# Shaping a minibinder against a YkgJ family cysteine cluster protein

A cysteine from the target's cysteine-rich stretch sits in the binding site, among acidic loops, exposed tyrosines and hydrophobic helix surfaces. The target is a YkgJ family cysteine cluster protein from Thermoprotei, possibly a single domain of it. Every structure here is computed, and every verdict on binding comes from a prediction of the interface, not from measurement.

Target sequence: MRYFTWKRDYCTKCGKCCLETEMILLRSDIERIKSLGYDESFFVREIYGYKVLKNANGHCVFYNPLTKKCRIYPARPIGCRLYPIIYDEERGVTVDSYCPLANTVTKDELRRASRIIDKIVDELSRS

Starting binder: GYDFSKMSKKEFRAEMRRQRDRMMAGELSLAERESLKDAAFKYMFEHYKLIVLFGNPLSAVAQ

Computed backbone of the complex, before any changes:
């Protein structure tokens, strides 16, 4: 599933959002990564009912800080694919200014991501 | 340790900005970072349904 091309070249050289990340995982994210052969306990941390991407030594377990590459890049969680576009309950769909590319997000990209995010948020709200 | 339970949402977000500034200044040990994360997620669980789904929630609330 490919929504945006603007992340491809920069993000595989940056990795900033892979440091100290608490990326919330959907069930579909978890199952996709398990299908690559990873045990859930390797990459999922549960905290107060959230399932979040696990860190080791200050970074995502799939991130190599020496090469700045994600070893599961093509299978990344949907949140990693849409980042820096995020959902904040008080602000709605918004952009995380922590990302160096935050100010490059266009209105069209935000609008397309909003439809995806709104659907996921609605699905999560029913559970 | 950290305890945000008495804070309003506005106070919580302001405190998270202060803690992010401390972290960027190198002032938090690993144990303090983990305690901060635990207290922050507890607060979000108790006061929000879906605070941040697609990114680092701690960074997002500290904007």
């Amino acid at each position: 599933m490919r929504y945006f091309t603007w992340k491809r070249d920069y993000c595989t050289k940056c990795g900033k959002c892979c440091l100290e990340t608490e990326m919330i995982l959907l069930r579909s994210d978890i199952e996709r990564i398990k299908s690559l052969g990873y045990d859930e306990s390797f990459f999922v941390r549960e905290i107060y009912g959230y399932k979040v991407l696990k860190n080791a030594n200050g970074h995502c377990v799939f991130y190599n800080p020496l090469t700045k590459k994600c070893r599961i890049y093509p299978a990344r969680p949907i949140g990693c694919r849409l980042y820096p576009i995020i959902y904040d309950e008080e602000r709605g769909v918004t952009v995380d200014s922590y990302c160096p590319l935050a100010n490059t997000v266009t209105k069209d990209e935000l609008r397309r991501a909003s439809r995806i995010i709104d659907k996921i948020v609605d699905e999560l709200s029913r559970s | 340790g950290y305890d945000f339970s008495k804070m309003s949402k506005k106070e919580f977000r302001a405190e998270m900005r202060r803690q992010r500034d401390r972290m960027m200044a190198g002032e938090l040990s690993l144990a303090e970072r983990e305690s901060l994360k635990d207290a922050a997620f507890k607060y979000m669980f108790e006061h929000y349904k879906l605070i941040v789904l697609f990114g680092n929630p701690l960074s997002a609330v500290a904007q």

The 63-residue binder presents two helices and a long C-terminal loop. Each round makes substitutions in the parent, the best binder up to that point, and is judged against it. Substituted residues always belong to the binder, and the residues they touch belong to the target.

## Round 1: Asp38Glu/Phe54Ile/Asn56Phe

Asp38, in the second helix, hydrogen-bonds to target Tyr48. In the loop, Phe54 lies against a hydrophobic patch including target Ile78, Gly79 and Ile120, while Asn56 bonds to the backbone of target Glu20.

Predicted binding is about the same, so the parent stays. Glu38 meets target Ile47, Ile54 loses Ile78 and Gly79, and Phe56 spreads across Cys17, Met23 and Tyr83. Gains and losses may cancel.

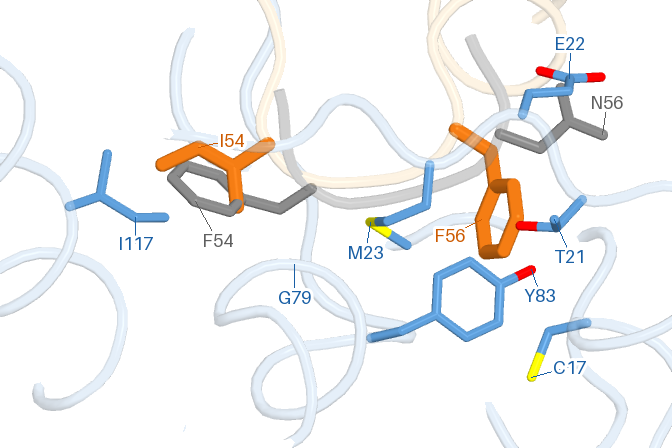
Phe54Ile and Asn56Phe near target Cys17, Gly79 and Tyr83, with old side chains gray, new ones orange and target residues blue. These views use one predicted model apiece and draw its polar contacts as dashes; the discussion ignores those that don't recur across predictions.

## Round 2: Arg33Phe/Val52Ile/Ala60Arg

Arg33, in the second helix, forms a salt bridge with target Glu20. Loop residues Val52 and Ala60 only graze the strand around target Ile86.

This variant is predicted to bind more weakly. Phe33 touches Glu20 but cannot pair with its charge, and binder Leu53 loses its backbone hydrogen bond to target Tyr87. Either loss could contribute.

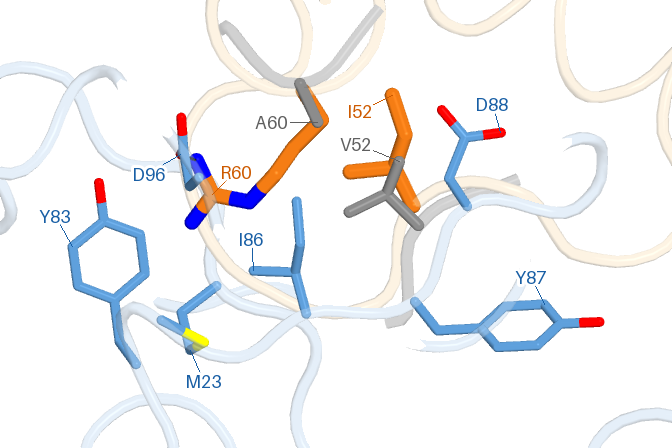
Val52Ile and Ala60Arg beside target Ile86, Tyr87 and Asp88.

## Round 3: Phe41Arg/Val52Asp

Phe41, in the second helix, rests against target Glu22, Ile47, Tyr50 and Val52. The binder's own Val52 lies near target Asp88.

The prediction is for weaker binding, and no reliable pose emerges. Putting charge on a largely hydrophobic contact, or one acid near another, could be costly, but both are guesses.

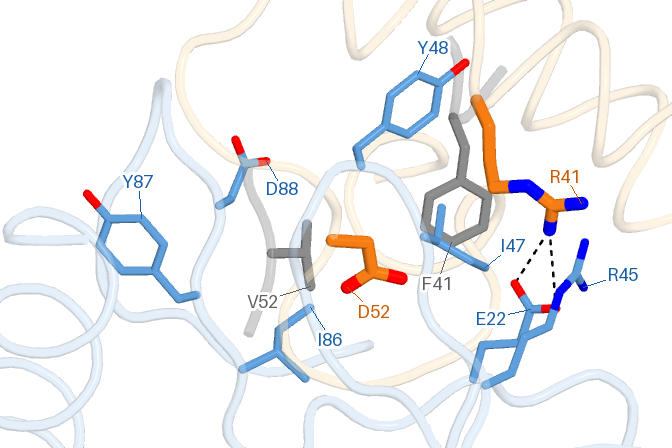
Phe41Arg and Val52Asp with target Ile47, Tyr48 and Asp88.

## Round 4: Tyr48Phe/Ile51Pro/Asn56His

In the binder's loop, Tyr48 touches target Glu89 and hydrogen-bonds to Glu90, Ile51 brushes Tyr50, and Asn56 bonds to the Glu20 backbone.

The trio is predicted to bind more tightly and becomes the parent. Phe48 retains Glu89, and Pro51 settles against target Ile24 and Tyr50. His56 bonds to the Cys17 backbone and contacts Tyr83. Proline may stiffen the loop, and histidine offers a ring that also hydrogen-bonds, though no substitution is tested alone.

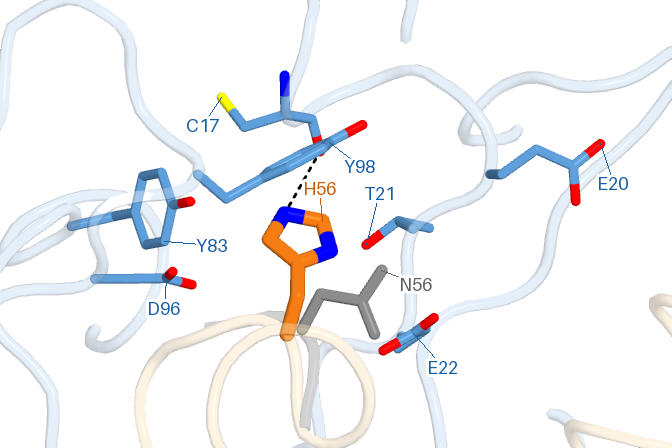
Asn56His among target Cys17, Thr21 and Tyr83.

## Round 5: Met24Ser/Lys42Val

Met24, in the first helix, lightly touches target Lys16. Lys42, in the second, leans on target Tyr48.

Predicted binding weakens. Val42 still reaches Tyr48, but binder Phe41 loses target Ile24 and Val52. Both replacements favor helices less than the originals, which may unsettle the scaffold.

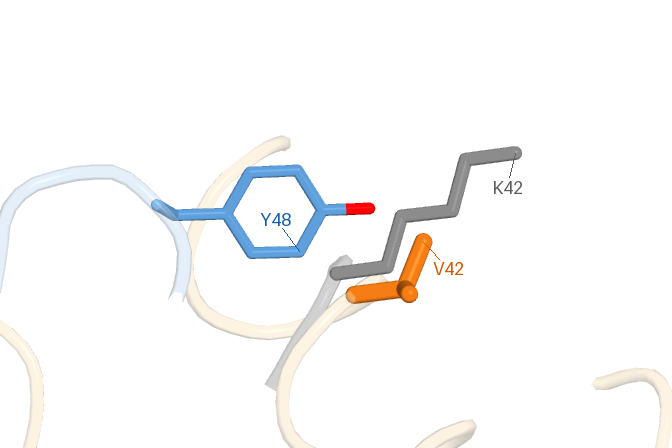
Lys42Val beside target Tyr48.

## Round 6: Phe54Leu/Ala60Lys

Phe54 covers the hydrophobic patch, including target Ile78 and Leu82. Ala60 makes a backbone hydrogen bond with target Arg91.

Together they are predicted to bind more weakly. Leu54 gives up Ile78, Leu82 and Tyr87, while Lys60 trades its bond for contact with Ile86. Thinner coverage may matter, but isoleucine at 54 was tolerated in round 1, so the lysine is also suspect.

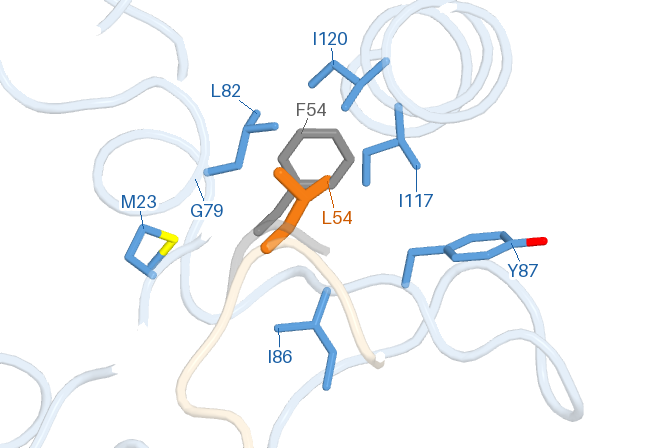
Phe54Leu facing target Gly79, Leu82 and Ile120.

## Round 7: Phe45His/Gln63Ile

Phe45, late in the second helix, contacts target Tyr48 and Tyr50. The terminal Gln63 hydrogen-bonds to target Val95 and Ser97.

Tighter binding is predicted, and both substitutions are carried forward. His45 keeps Tyr48, Ile63 moves against Arg91, and binder His56 gains a bond to the target Leu19 backbone. With several hydrogen bonds lost, the contacts do not readily explain the gain.

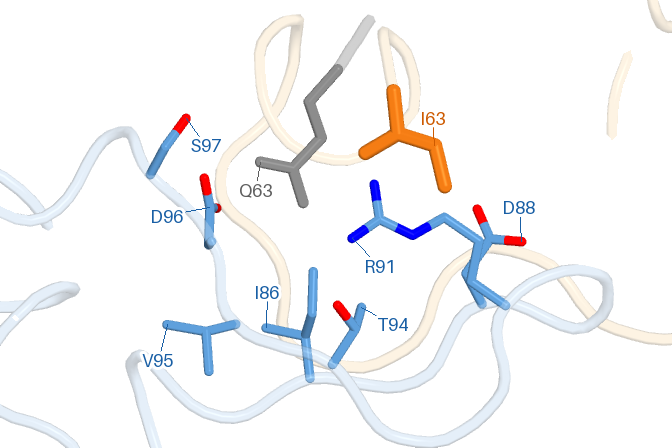
Gln63Ile near target Arg91, Val95 and Ser97.

## Round 8: Lys49Arg/Pro51Ala

Lys49 bonds through its backbone to target Glu89, and Pro51 nestles against target Ile24 and Tyr50.

The pair is predicted to bind more weakly. Arg49 preserves the bond, whereas Ala51 loses Ile24. A looser, less well packed loop is a plausible cause.

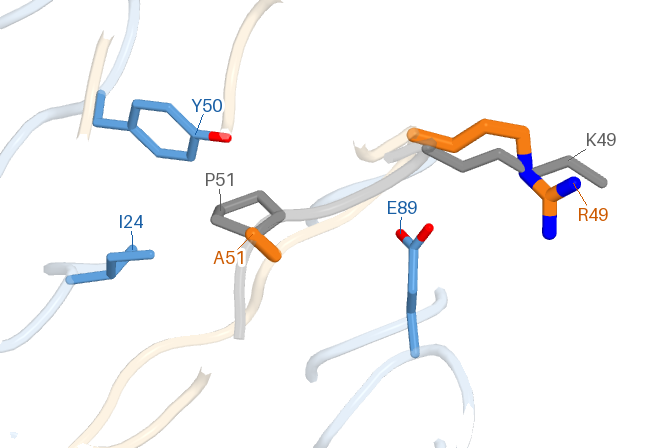
Pro51Ala and Lys49Arg with target Ile24, Tyr50 and Glu89.

## Round 9: Lys9Tyr/Leu50Tyr/Gly55Tyr

Lys9, in the first helix, pairs with target Glu89. In the loop, Leu50 sits against target Val121 and Leu124, and Gly55 skims Ile86.

Predicted binding is far weaker. Tyr9 has no lasting partner, binder Tyr50 shifts to target Ser125, and Tyr55 meets Ile86. Binder Arg13 also loses its salt bridges, so both charge pairing and hydrophobic fit probably suffer.

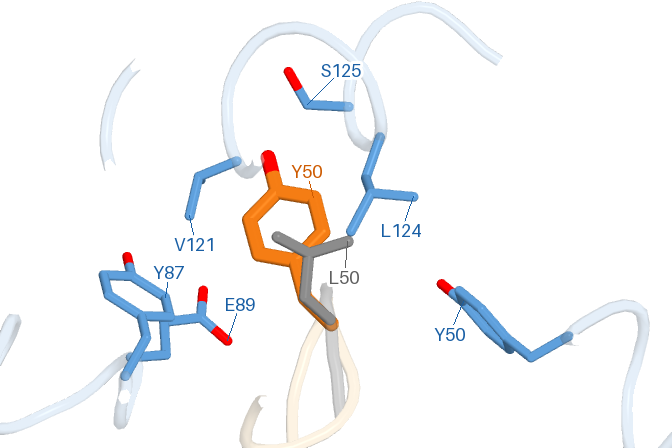
Leu50Tyr beside target Val121, Leu124 and Ser125.

## Round 10: His47Leu/Lys49Arg/Leu53Phe

His47, ending the second helix, just reaches target Glu89, to which Lys49 bonds. Leu53 pairs backbone to backbone with target Tyr87 and contacts Leu124.

This combination is predicted to bind much more weakly. Leu47 is left without a partner, and the other two keep their backbone bonds, but Phe53 exchanges target Leu124 for Ile120. The ring may fit poorly here.

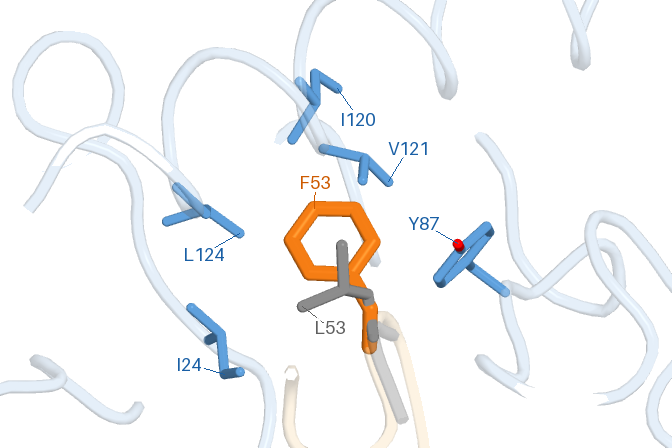
Leu53Phe among target Tyr87, Ile120 and Leu124.

## Round 11: Arg13Thr/Phe48His/His56Asp

Arg13, in the first helix, bridges target Asp88 and Glu90, and Phe48 touches Glu89. His56 bonds to target Leu19 and Asp96 and rests on Tyr98.

A large drop in binding is predicted. Thr13 and His48 lose their partners, and Asp56 keeps only its backbone bond to Asp96. Removing positive charge and adding negative charge probably suits this acidic surface badly.

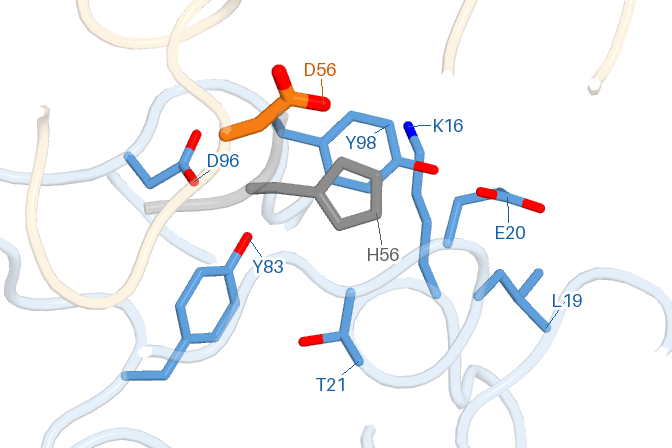
His56Asp near target Leu19, Asp96 and Tyr98.

## Round 12: Arg13Trp/Leu30Phe/Phe54Tyr

Arg13 pairs with target Asp88 and Glu90, while Leu30, in the second helix, grazes Glu20. Phe54 contacts target Met23, Ile78, Gly79 and Ile120.

The variant is predicted to bind far more weakly. Trp13 forms no salt bridges, Phe30 finds no partner, and Tyr54 loses both isoleucines. The missing charge and a hydroxyl in a hydrophobic patch are both likely costs.

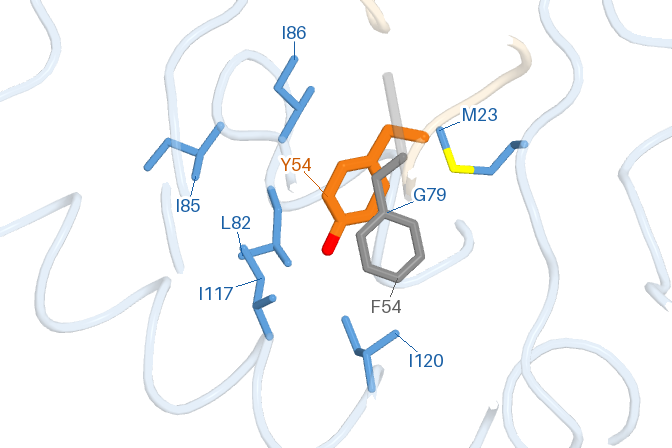
Phe54Tyr facing target Met23, Gly79 and Ile120.

## Round 13: Met23Ala

The binder's Met23, in the first helix, makes only glancing contact with target Tyr98.

This single substitution is predicted to bind more tightly and joins the parent. Ala23 has no persistent target contact, while binder Ile63 gains a backbone bond to target Arg91. The benefit is probably indirect: a small, helix-favoring residue may let the binder settle better.

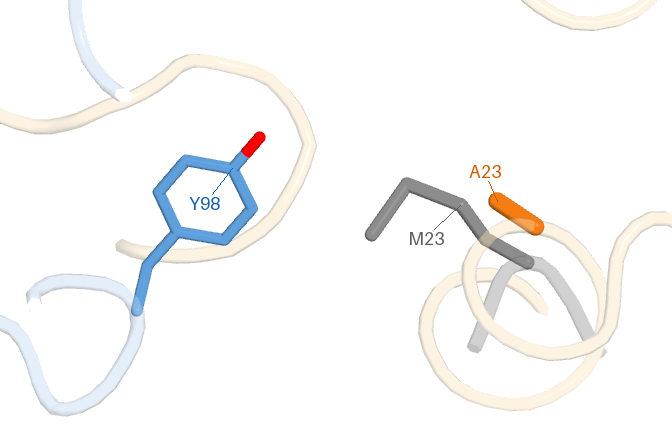
Met23Ala near target Tyr98.

## Round 14: Phe54Tyr/Pro57Arg

Phe54 spans target Met23, Ile78, Gly79, Leu82 and Ile120. Pro57 lies against target Thr21 and Glu22.

Much weaker binding is predicted. Tyr54 bonds to the Gly79 backbone but loses Met23, Ile78 and Leu82, and Arg57 bonds to the backbones of Leu19 and Glu20. The added hydrogen bonds apparently cannot repay lost packing and, perhaps, lost proline rigidity.

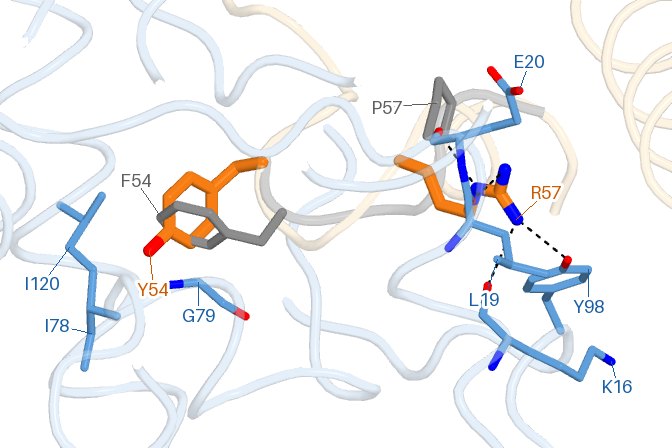
Phe54Tyr and Pro57Arg with target Leu19, Glu20 and Gly79.

## Round 15: Arg17Tyr/Arg33Gln/Phe54Thr

Arg17, in the first helix, sits near the similarly charged target Arg91. Arg33 pairs with target Glu20, and Phe54 occupies the hydrophobic patch.

The design is predicted to bind far more weakly, and its pose moves. Tyr17 removes a possible repulsion, but Gln33 forms no salt bridge and Thr54 leaves the patch empty. Threonine is probably too small and polar to anchor the loop.

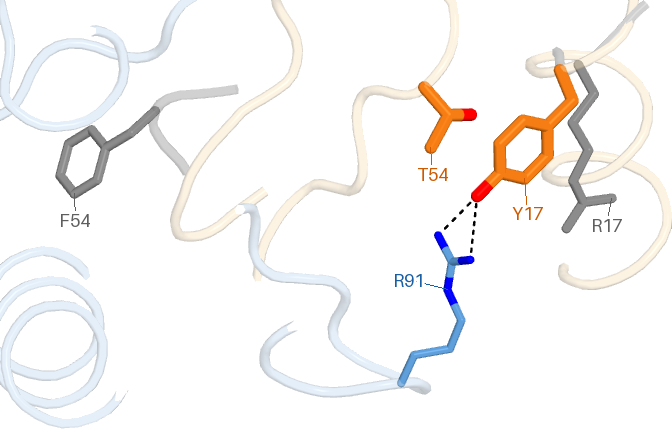
Phe54Thr and Arg17Tyr with target Arg91, the old binder overlaid on the new pose.

## Round 16: Phe41Met/Leu50His/His56Phe

Phe41 contacts target Ile47, Tyr48 and Tyr50, while Leu50 meets Val121 and Leu124. His56 touches target Cys17 and Tyr98 and bonds to Leu19 and Asp96.

Predicted binding falls steeply. Met41 loses target Tyr50, His50 turns to Ser125, and Phe56 touches only Glu20. Since phenylalanine at 56 was tolerated in round 1, the cost may lie in the other substitutions or the changed context.

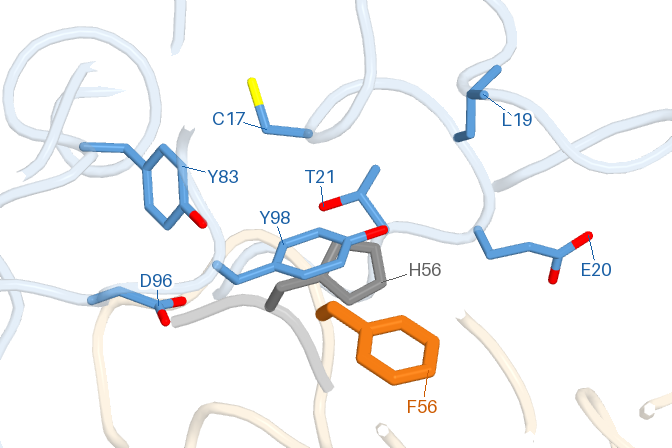
His56Phe among target Cys17, Glu20 and Tyr98.

## Round 17: Ala60Val

Ala60 makes faint contact with target Ile86, Asp88 and Asp96.

With this change alone, the binder is predicted to bind far more weakly. Val60 holds no stable contact, and binder Asp38 loses its salt bridge to target Arg45. Arginine and lysine here also appeared in designs with weaker predictions, suggesting little room for anything larger than alanine.

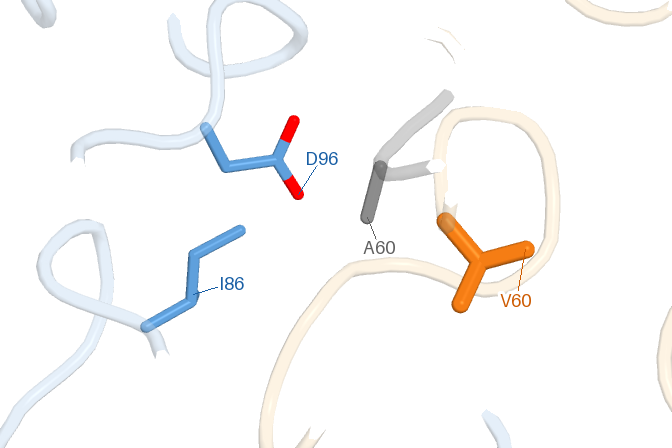
Ala60Val beside target Ile86 and Asp96.

## Round 18: Pro51Phe/Leu53Phe

Pro51 rests on target Tyr50, and Leu53 lies against target Tyr87 and Leu124.

The prediction is for much weaker binding. Phe51 keeps Tyr50, while Phe53 again swaps Leu124 for Ile120. The echo of round 10 points toward position 53, although losing the proline may contribute.

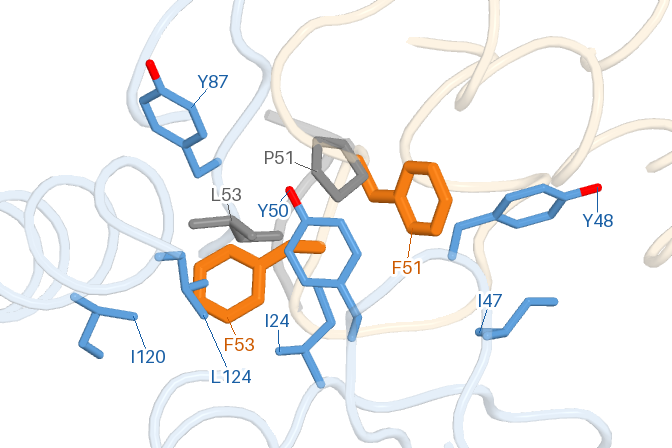
Leu53Phe and Pro51Phe with target Tyr50, Tyr87 and Leu124.

## Round 19: Arg33Tyr/Lys37Tyr/Leu50Ala

In the second helix, Arg33 pairs with target Glu20, and Lys37 bonds to that residue's backbone and touches Glu22. Leu50 contacts target Val121 and Leu124.

This set is predicted to bind far more weakly. The tyrosines touch the glutamates without complementing their charge, and Ala50 reaches neither hydrophobic partner. Both effects probably count.

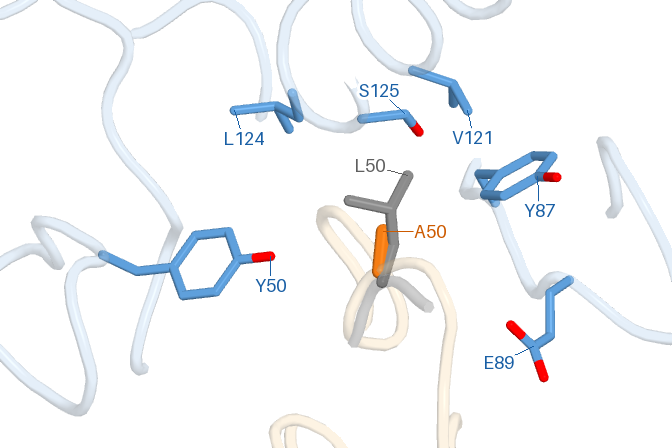
Leu50Ala near target Val121 and Leu124.

## What this target wants

The best design is the parent from round 13, carrying Met23Ala/Phe45His/Tyr48Phe/Ile51Pro/Asn56His/Gln63Ile. It is predicted to bind far more tightly than the starting binder, with a confidently modelled interface.

Final binder: GYDFSKMSKKEFRAEMRRQRDRAMAGELSLAERESLKDAAFKYMHEHFKLPVLFGHPLSAVAI

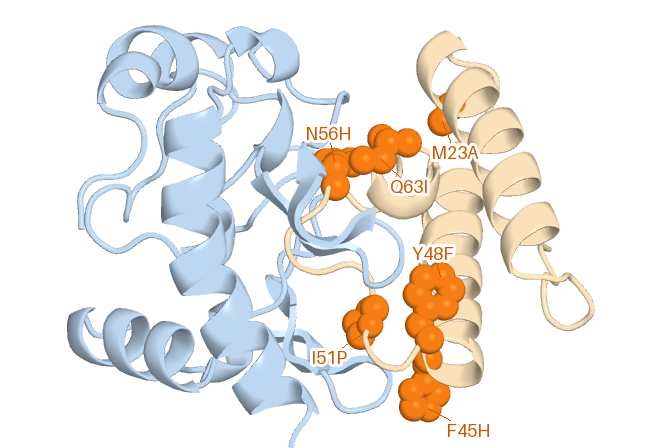
The final complex, with the target pale blue, the binder pale orange and side chains that differ from the start as orange spheres.

The predictions favor a binder loop with closely fitted hydrophobic side chains: Leu50 against target Val121 and Leu124, Leu53 along target Tyr87, and Phe54 in the patch around target Ile78 and Leu82. They also favor keeping the binder's Pro51 and Pro57, with His56 supplying a ring and a hydrogen bond near target Cys17 and Leu19.

On the helices, they favor aromatic Phe41 against target Ile47 and Tyr50, and positive charge facing the target's acids: Lys9 and Arg13 toward Asp88, Glu89 and Glu90, and Arg33 and Lys37 toward Glu20 and Glu22.

Most of these preferences are inferred from grouped substitutions, and only the advantage of alanine over methionine at 23 and over valine at 60 is isolated. Within those limits, the predictions argue against enlarging binder position 60, putting rings at 50 or 53, placing polar groups at 54, or removing the basic residues that face the target's acidic loops.